The target is FAD assembly factor SdhE from Wigglesworthia glossinidia brevipalpis.

Target sequence: MKIKNKSMVYWSCRRGMLELDIIINNFFKKEFDFLSNKEKIFFVNMLSYDDIYLYKCLIFNYEPKNKKIKKIIKLIKRSSFSFS

Starting nanobody, numbered sequentially along the chain: EVQLVESGGGVVQPGGSLRLSCAASGFSLNALGSYWYRQAAGIERELIASITSSRLPLYVDSVKGRFTISRDNSENTMYLQMNSLRAEDTGLYYCAALLLNPENGRLRRYWGQGTLVTVSS

Backbone model:
């Protein structure tokens, strides 16, 4: 499936929690265009999850069971956090 | 200078209570949420509680119902009330905060030095 409406994806990256808004929006701006088509689909599907679930996965160290979500969460975390 | 200082650790019997404090300076605790971690001997630090930028408290299952995270914004201080303590709660407790590096847009965790909690009979 080809992503034809990048501006709709852009607006879906905006979240009600500041931590998520920073993480997801920065990843989208920097990395989205370089993702494979599969990874773009995984990212867009991830955006359908609510803020609490995404917070748990990205910040609270919850391991998602779904392999597609797990893969995109790992990519986002590697891009978004500095090592100590 | 960004600084986090934990206090309130000590020795307590099973079933007892302790209240930990984390005083922050050089930044606001309300910015990107605040976190409590603990580290038992031989284990990596684990996140056990957070209070989000939207003031929502979150806990891991092992402490839910026994621990309460809170924040006093006027004192730039976060707390962890620990009730019904168990031997497995023994460890070094750290507070942490996420700060955004404006030069590269990445987040970094800053840590305090830790405060020791020992639960023993």
């Amino acid at each position: 499936m080809k992503i034809k409406n990048k501006s709709m994806v852009y607006w879906s990256c905006r979240r009600g929690m500041l931590e998520l808004d920073i993480i997801i929006n920065n990843f989208f701006k920097k990395e989205f265009d370089f993702l494979s088509n599969k990874e773009k689909i995984f990212f867009v599907n991830m955006l359908s999850y609510d803020d609490i679930y995404l917070y748990k996965c990205l910040i609270f160290n919850y391991e998602p069971k779904n392999k597609k979500i797990k893969k995109i969460i790992k990519l986002i975390k590697r891009s978004s956090f500095s090592f100590s | 200078e960004v600084q986090l200082v934990e206090s309130g650790g000590g020795v307590v019997q099973p079933g007892g209570s302790l209240r930990l404090s984390c005083a922050a300076s050089g930044f606001s605790l309300n910015a990107l949420g605040s976190y409590w971690y603990r580290q038992a001997a031989g284990i990596e630090r684990e996140l056990i509680a957070s209070i989000t930028s939207s003031r929502l408290p979150l806990y891991v299952d092992s402490v839910k119902g026994r621990f309460t995270i809170s924040r006093d914004n006027s004192e730039n201080t976060m707390y962890l009330q620990m009730n019904s303590l168990r031997a497995e709660d023994t460890g070094l407790y750290y507070c942490a905060a996420l700060l955004l590096n404006p030069e590269n847009g990445r987040l970094r965790r800053y840590w305090g030095q830790g405060t020791l909690v020992t639960v023993s009979s």

Every structure and outcome here was computed, and none was measured.

The first candidate carried R106H in the binder's CDR3, a replacement expected to weaken binding. Arginine had hydrogen-bonded to the target backbone at R78, S79 and F81 and rested against S80. Histidine kept only the S79 bond and added one to S82. Its shorter reach may have mattered, though contacts shifted elsewhere too. The starting design remained the running best.

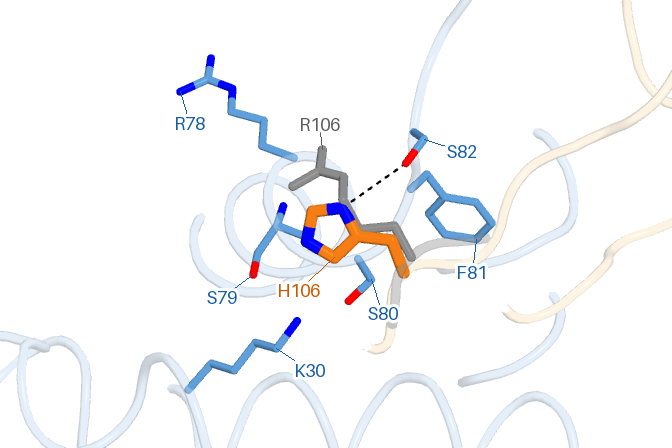
R106H near target residues R78 to S82, with the old side chain gray, the new one orange and the target blue. Here and below, any dashes link polar atoms that lie close in one sampled model; the text counts only contacts that most of the models share.

G33S, in CDR1, brought a predicted gain in affinity. Glycine had only grazed the target's E19. Serine nestled against it, bonded to it through both backbone and side chain, and also bonded to the target's Y55. A small hydroxyl serving two polar partners probably outweighed the bonds that binder residues S53 and R106 lost to the target backbone. G33S was carried forward.

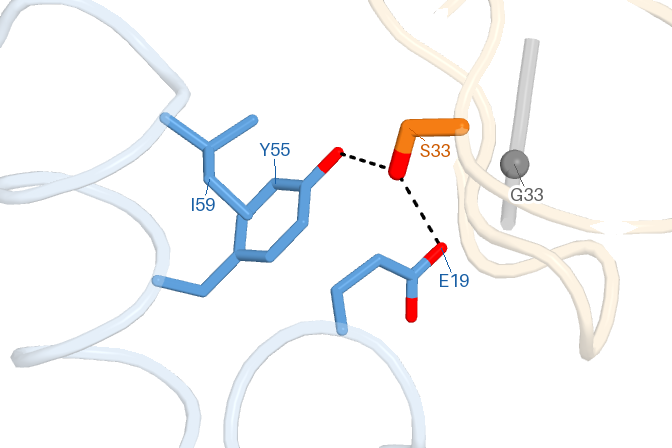
G33S with target residues E19, Y55 and I59.

Together, T52S in CDR2 and L107F in CDR3 made for a more potent binder than the running best, by prediction. Serine lay against the target's Y55, as threonine had. Phenylalanine preserved leucine's backbone bonds with target S80 and S82 and its packing against I23 and F81, while also reaching E19 and I22. The ring plausibly filled this largely hydrophobic patch better, but neither replacement was tried alone. Both were kept.

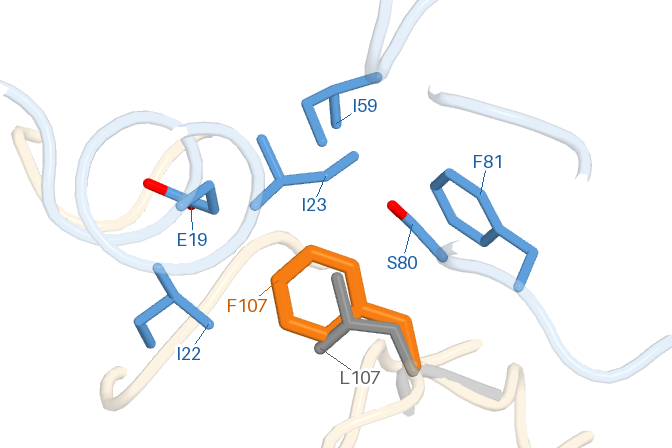
L107F with target residues E19, I22, I23 and F81.

With S52H and S53N applied in CDR2, binding was expected to weaken sharply. The binder's S52 had touched the target's Y55, and S53 had held the target's E19 through backbone and side-chain hydrogen bonds. The candidate could not be placed reliably on the target, so crowding by the larger side chains is only a guess. Both serines stayed.

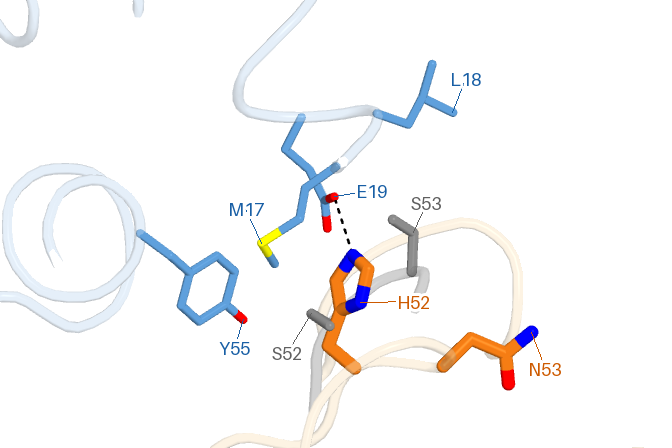
S52H and S53N with target residues M17, L18, E19 and Y55.

R108V, in CDR3, showed essentially no change in computed affinity. Valine leaned on the target's S84 just as arginine had, suggesting that this contact needed neither length nor charge. The running best stood.

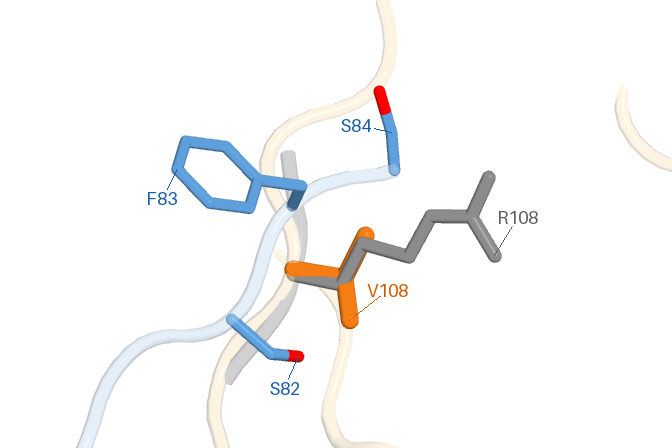
R108V with target residues S82, F83 and S84.

S33Y left the modelled binder far less potent than the running best. Serine had linked the target's E19 and Y55, whereas tyrosine yielded no trustworthy bound structure. Both carry a hydroxyl, but tyrosine holds it at the end of a bulky ring that probably could not fit where glycine and serine had. Serine was retained.

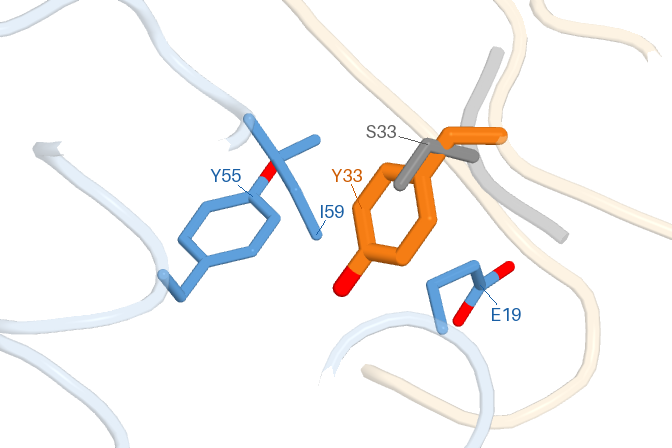
S33Y with target residues E19, Y55 and I59.

When L58Y was applied in CDR2, predicted binding held about steady. Tyrosine covered the same target residues as leucine: Y55, K56 and F60. New hydrogen bonds from the binder's Y35 and S50 brought no clear benefit. Leucine apparently supplied enough nonpolar surface already, and it stayed.

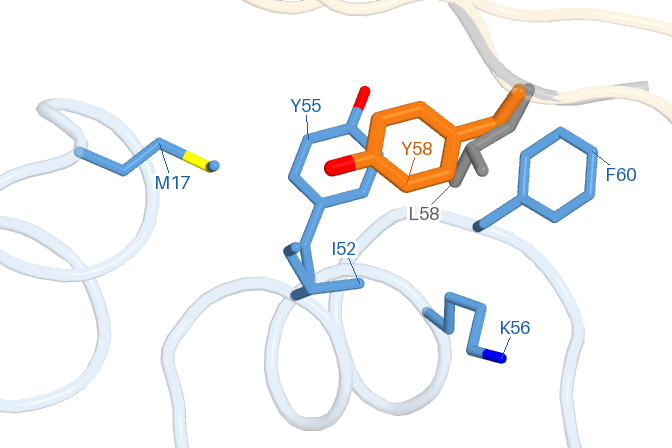
L58Y with target residues Y55, K56 and F60.

R109K, in CDR3, gave a slight gain in predicted affinity. Arginine had hydrogen-bonded to the backbone of the target's I59. Lysine found no lasting partner on the target, and the binder's Y35 bonded to that backbone instead. The same Y35 bond had appeared in candidates that made no headway, so it does not fully explain the gain. R109K joined the running best.

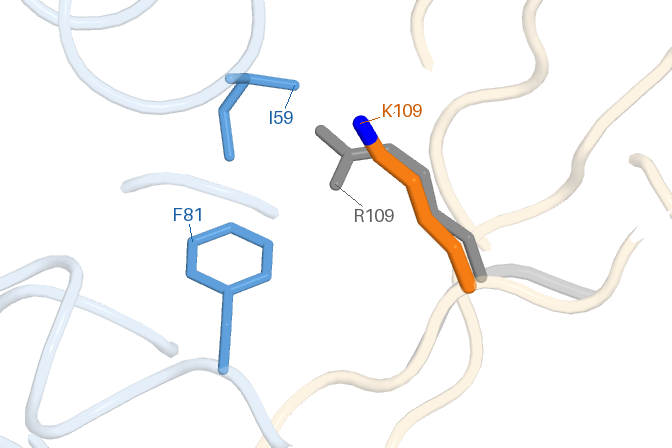
R109K with target residues I59 and F81.

A31K, in CDR1, was predicted to leave the binder about as potent as before. Alanine and lysine both merely brushed the target's L18, so this position probably lay at the fringe of the interface. Contacts came and went elsewhere, and the replacement was not adopted.

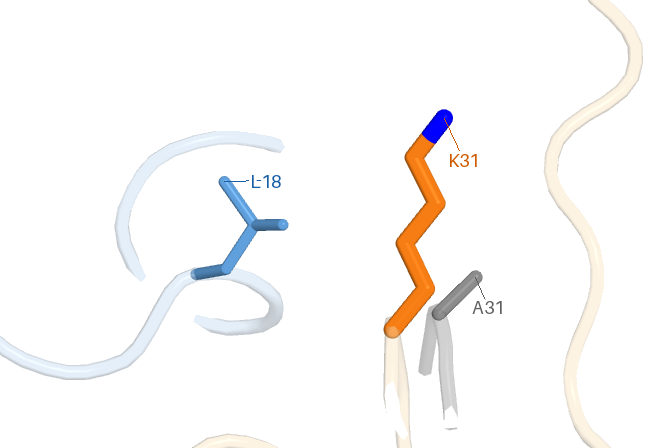
A31K with target residue L18.

With L100P in CDR3, the hold on the target was expected to loosen. Leucine had packed against the target's I22, while proline made no consistent contact. The changes elsewhere had all occurred harmlessly with A31K, which points to the missing hydrophobic contact or to proline's constraint on the loop. Leucine remained.

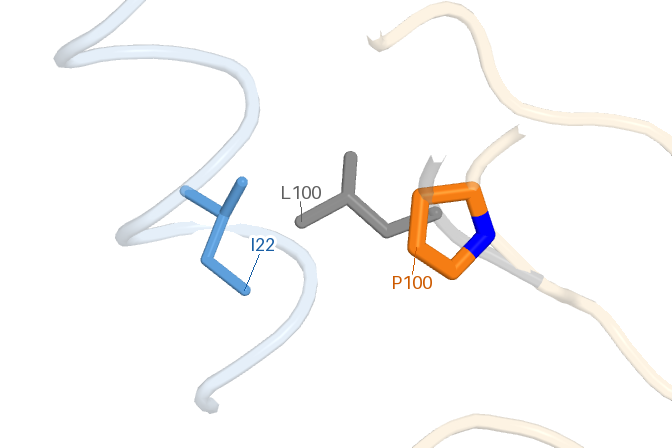
L100P with target residue I22.

Y59M, in CDR2, registered a loss in computed affinity and was dropped. Both side chains only skimmed the target's F60, and nothing else changed at the interface, so the contacts do not explain this result.

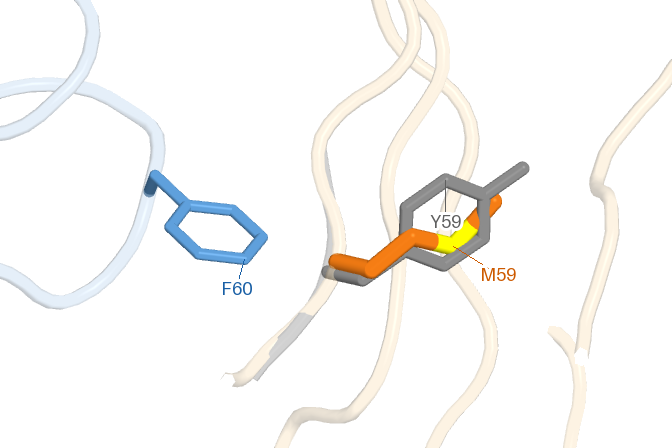
Y59M with target residue F60.

Pairing S54Q in CDR2 with F107T in CDR3 lowered the binder's predicted potency. Where serine had hardly met the target's M17, glutamine bonded to the backbone of neighbouring G16. Threonine kept the backbone pairing with target S80 and S82 and added a bond to S80, but gave up the ring's packing against I22, I23 and F81. Extra hydrogen bonds seemingly could not replace that buried surface, although the two effects cannot be separated. Neither replacement was kept.

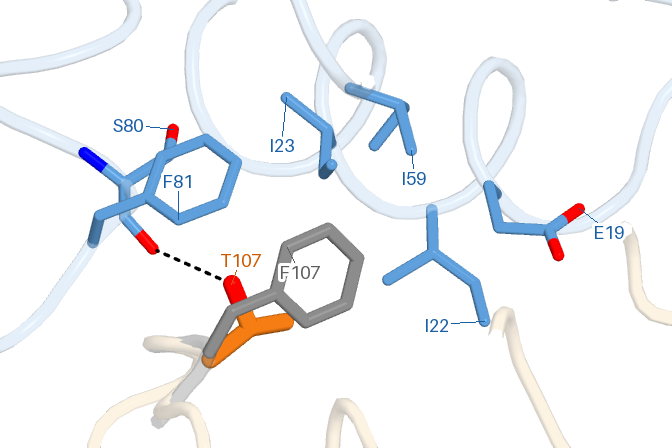
F107T with target residues I22, I23, S80 and F81.

When L100F was applied, modelled binding stayed about the same. Phenylalanine sat against the target's I22 as leucine had. Read alongside proline, this suggests that reaching I22 was useful but extra bulk added little. The running best was unchanged.

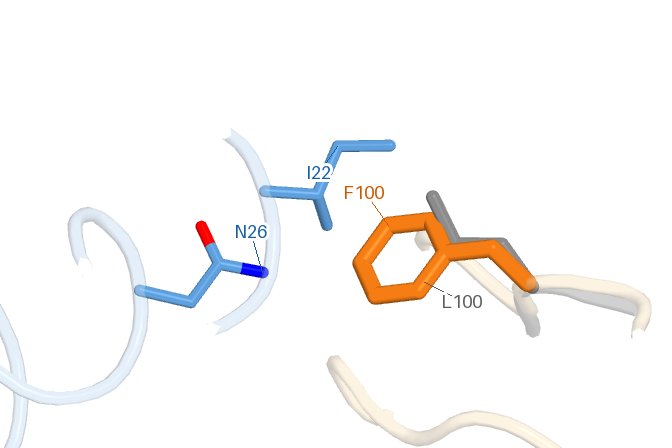
L100F with target residues I22 and N26.

G105Y, in CDR3, produced no real change in predicted affinity. Glycine's backbone hydrogen bond to the target's N26 gave way to tyrosine packing against the same residue, and the binder's R106 picked up contact with target F81. The trade looked roughly even, and glycine stayed.

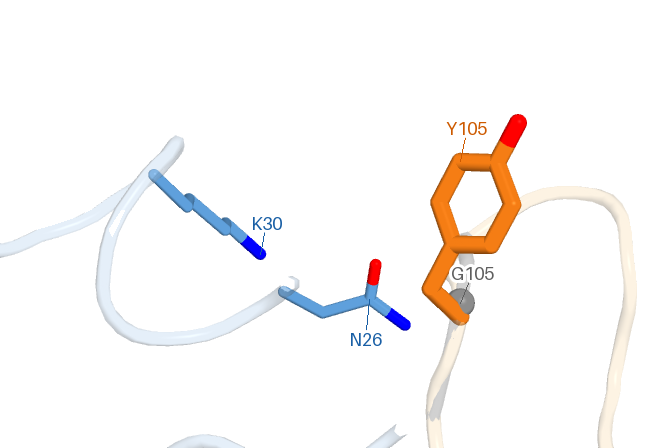
G105Y with target residues N26 and K30.

L58I with R106I was computed to be about as potent as the running best. The binder's I58 kept leucine's contacts with target Y55, K56 and F60. I106 lost arginine's bond to the target's S79 backbone but lay along S80, F81 and S82. Broader packing, which histidine had not offered, may have made up for the bond, though the pairing leaves that uncertain. The candidate was not adopted.

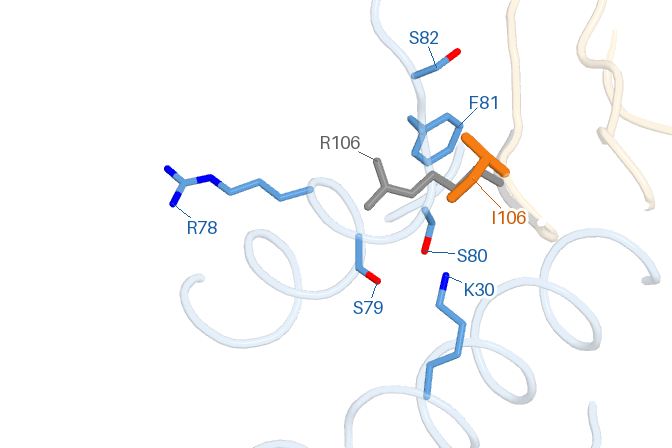
R106I with target residues S79, S80, F81 and S82.

The best design overall combined G33S, T52S, L107F and R109K. It was predicted to bind far better than the start, with moderate confidence in the modelled interface.

Final sequence: EVQLVESGGGVVQPGGSLRLSCAASGFSLNALSSYWYRQAAGIERELIASISSSRLPLYVDSVKGRFTISRDNSENTMYLQMNSLRAEDTGLYYCAALLLNPENGRFRKYWGQGTLVTVSS

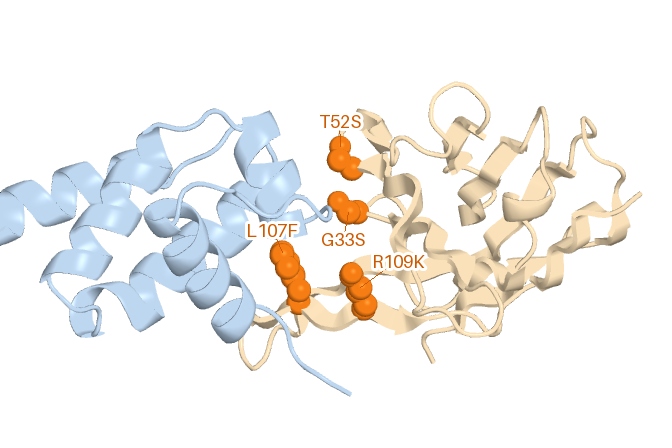
The final complex, with the target pale blue, the binder pale orange and the side chains of S33, S52, F107 and K109 as orange spheres.

For this target, the predictions favor small polar side chains around its E19 and Y55. Serines at binder positions 33 and 53 hydrogen-bonded to E19, while those at 33 and 52 met Y55. Around them, the models favor hydrophobic cover: binder L32 against target L18, Y35 against target I59, and L47, V60 and a leucine or similar residue at 58 against target F60.

In CDR3, the favored arrangement pairs the backbone of position 107 with the target's S80 and S82 and sets a large hydrophobic side chain there, phenylalanine in the best design, against I22, I23 and F81. Leucine or phenylalanine at binder position 100 adds cover for I22, and lysine has a slight edge at 109. Positions 31, 105 and 108 tolerated the replacements tried. The predictions argue against proline at 100, histidine at 106, methionine at 59 and the S54Q and F107T pair, and most strongly against added bulk at 33 or at 52 and 53 together.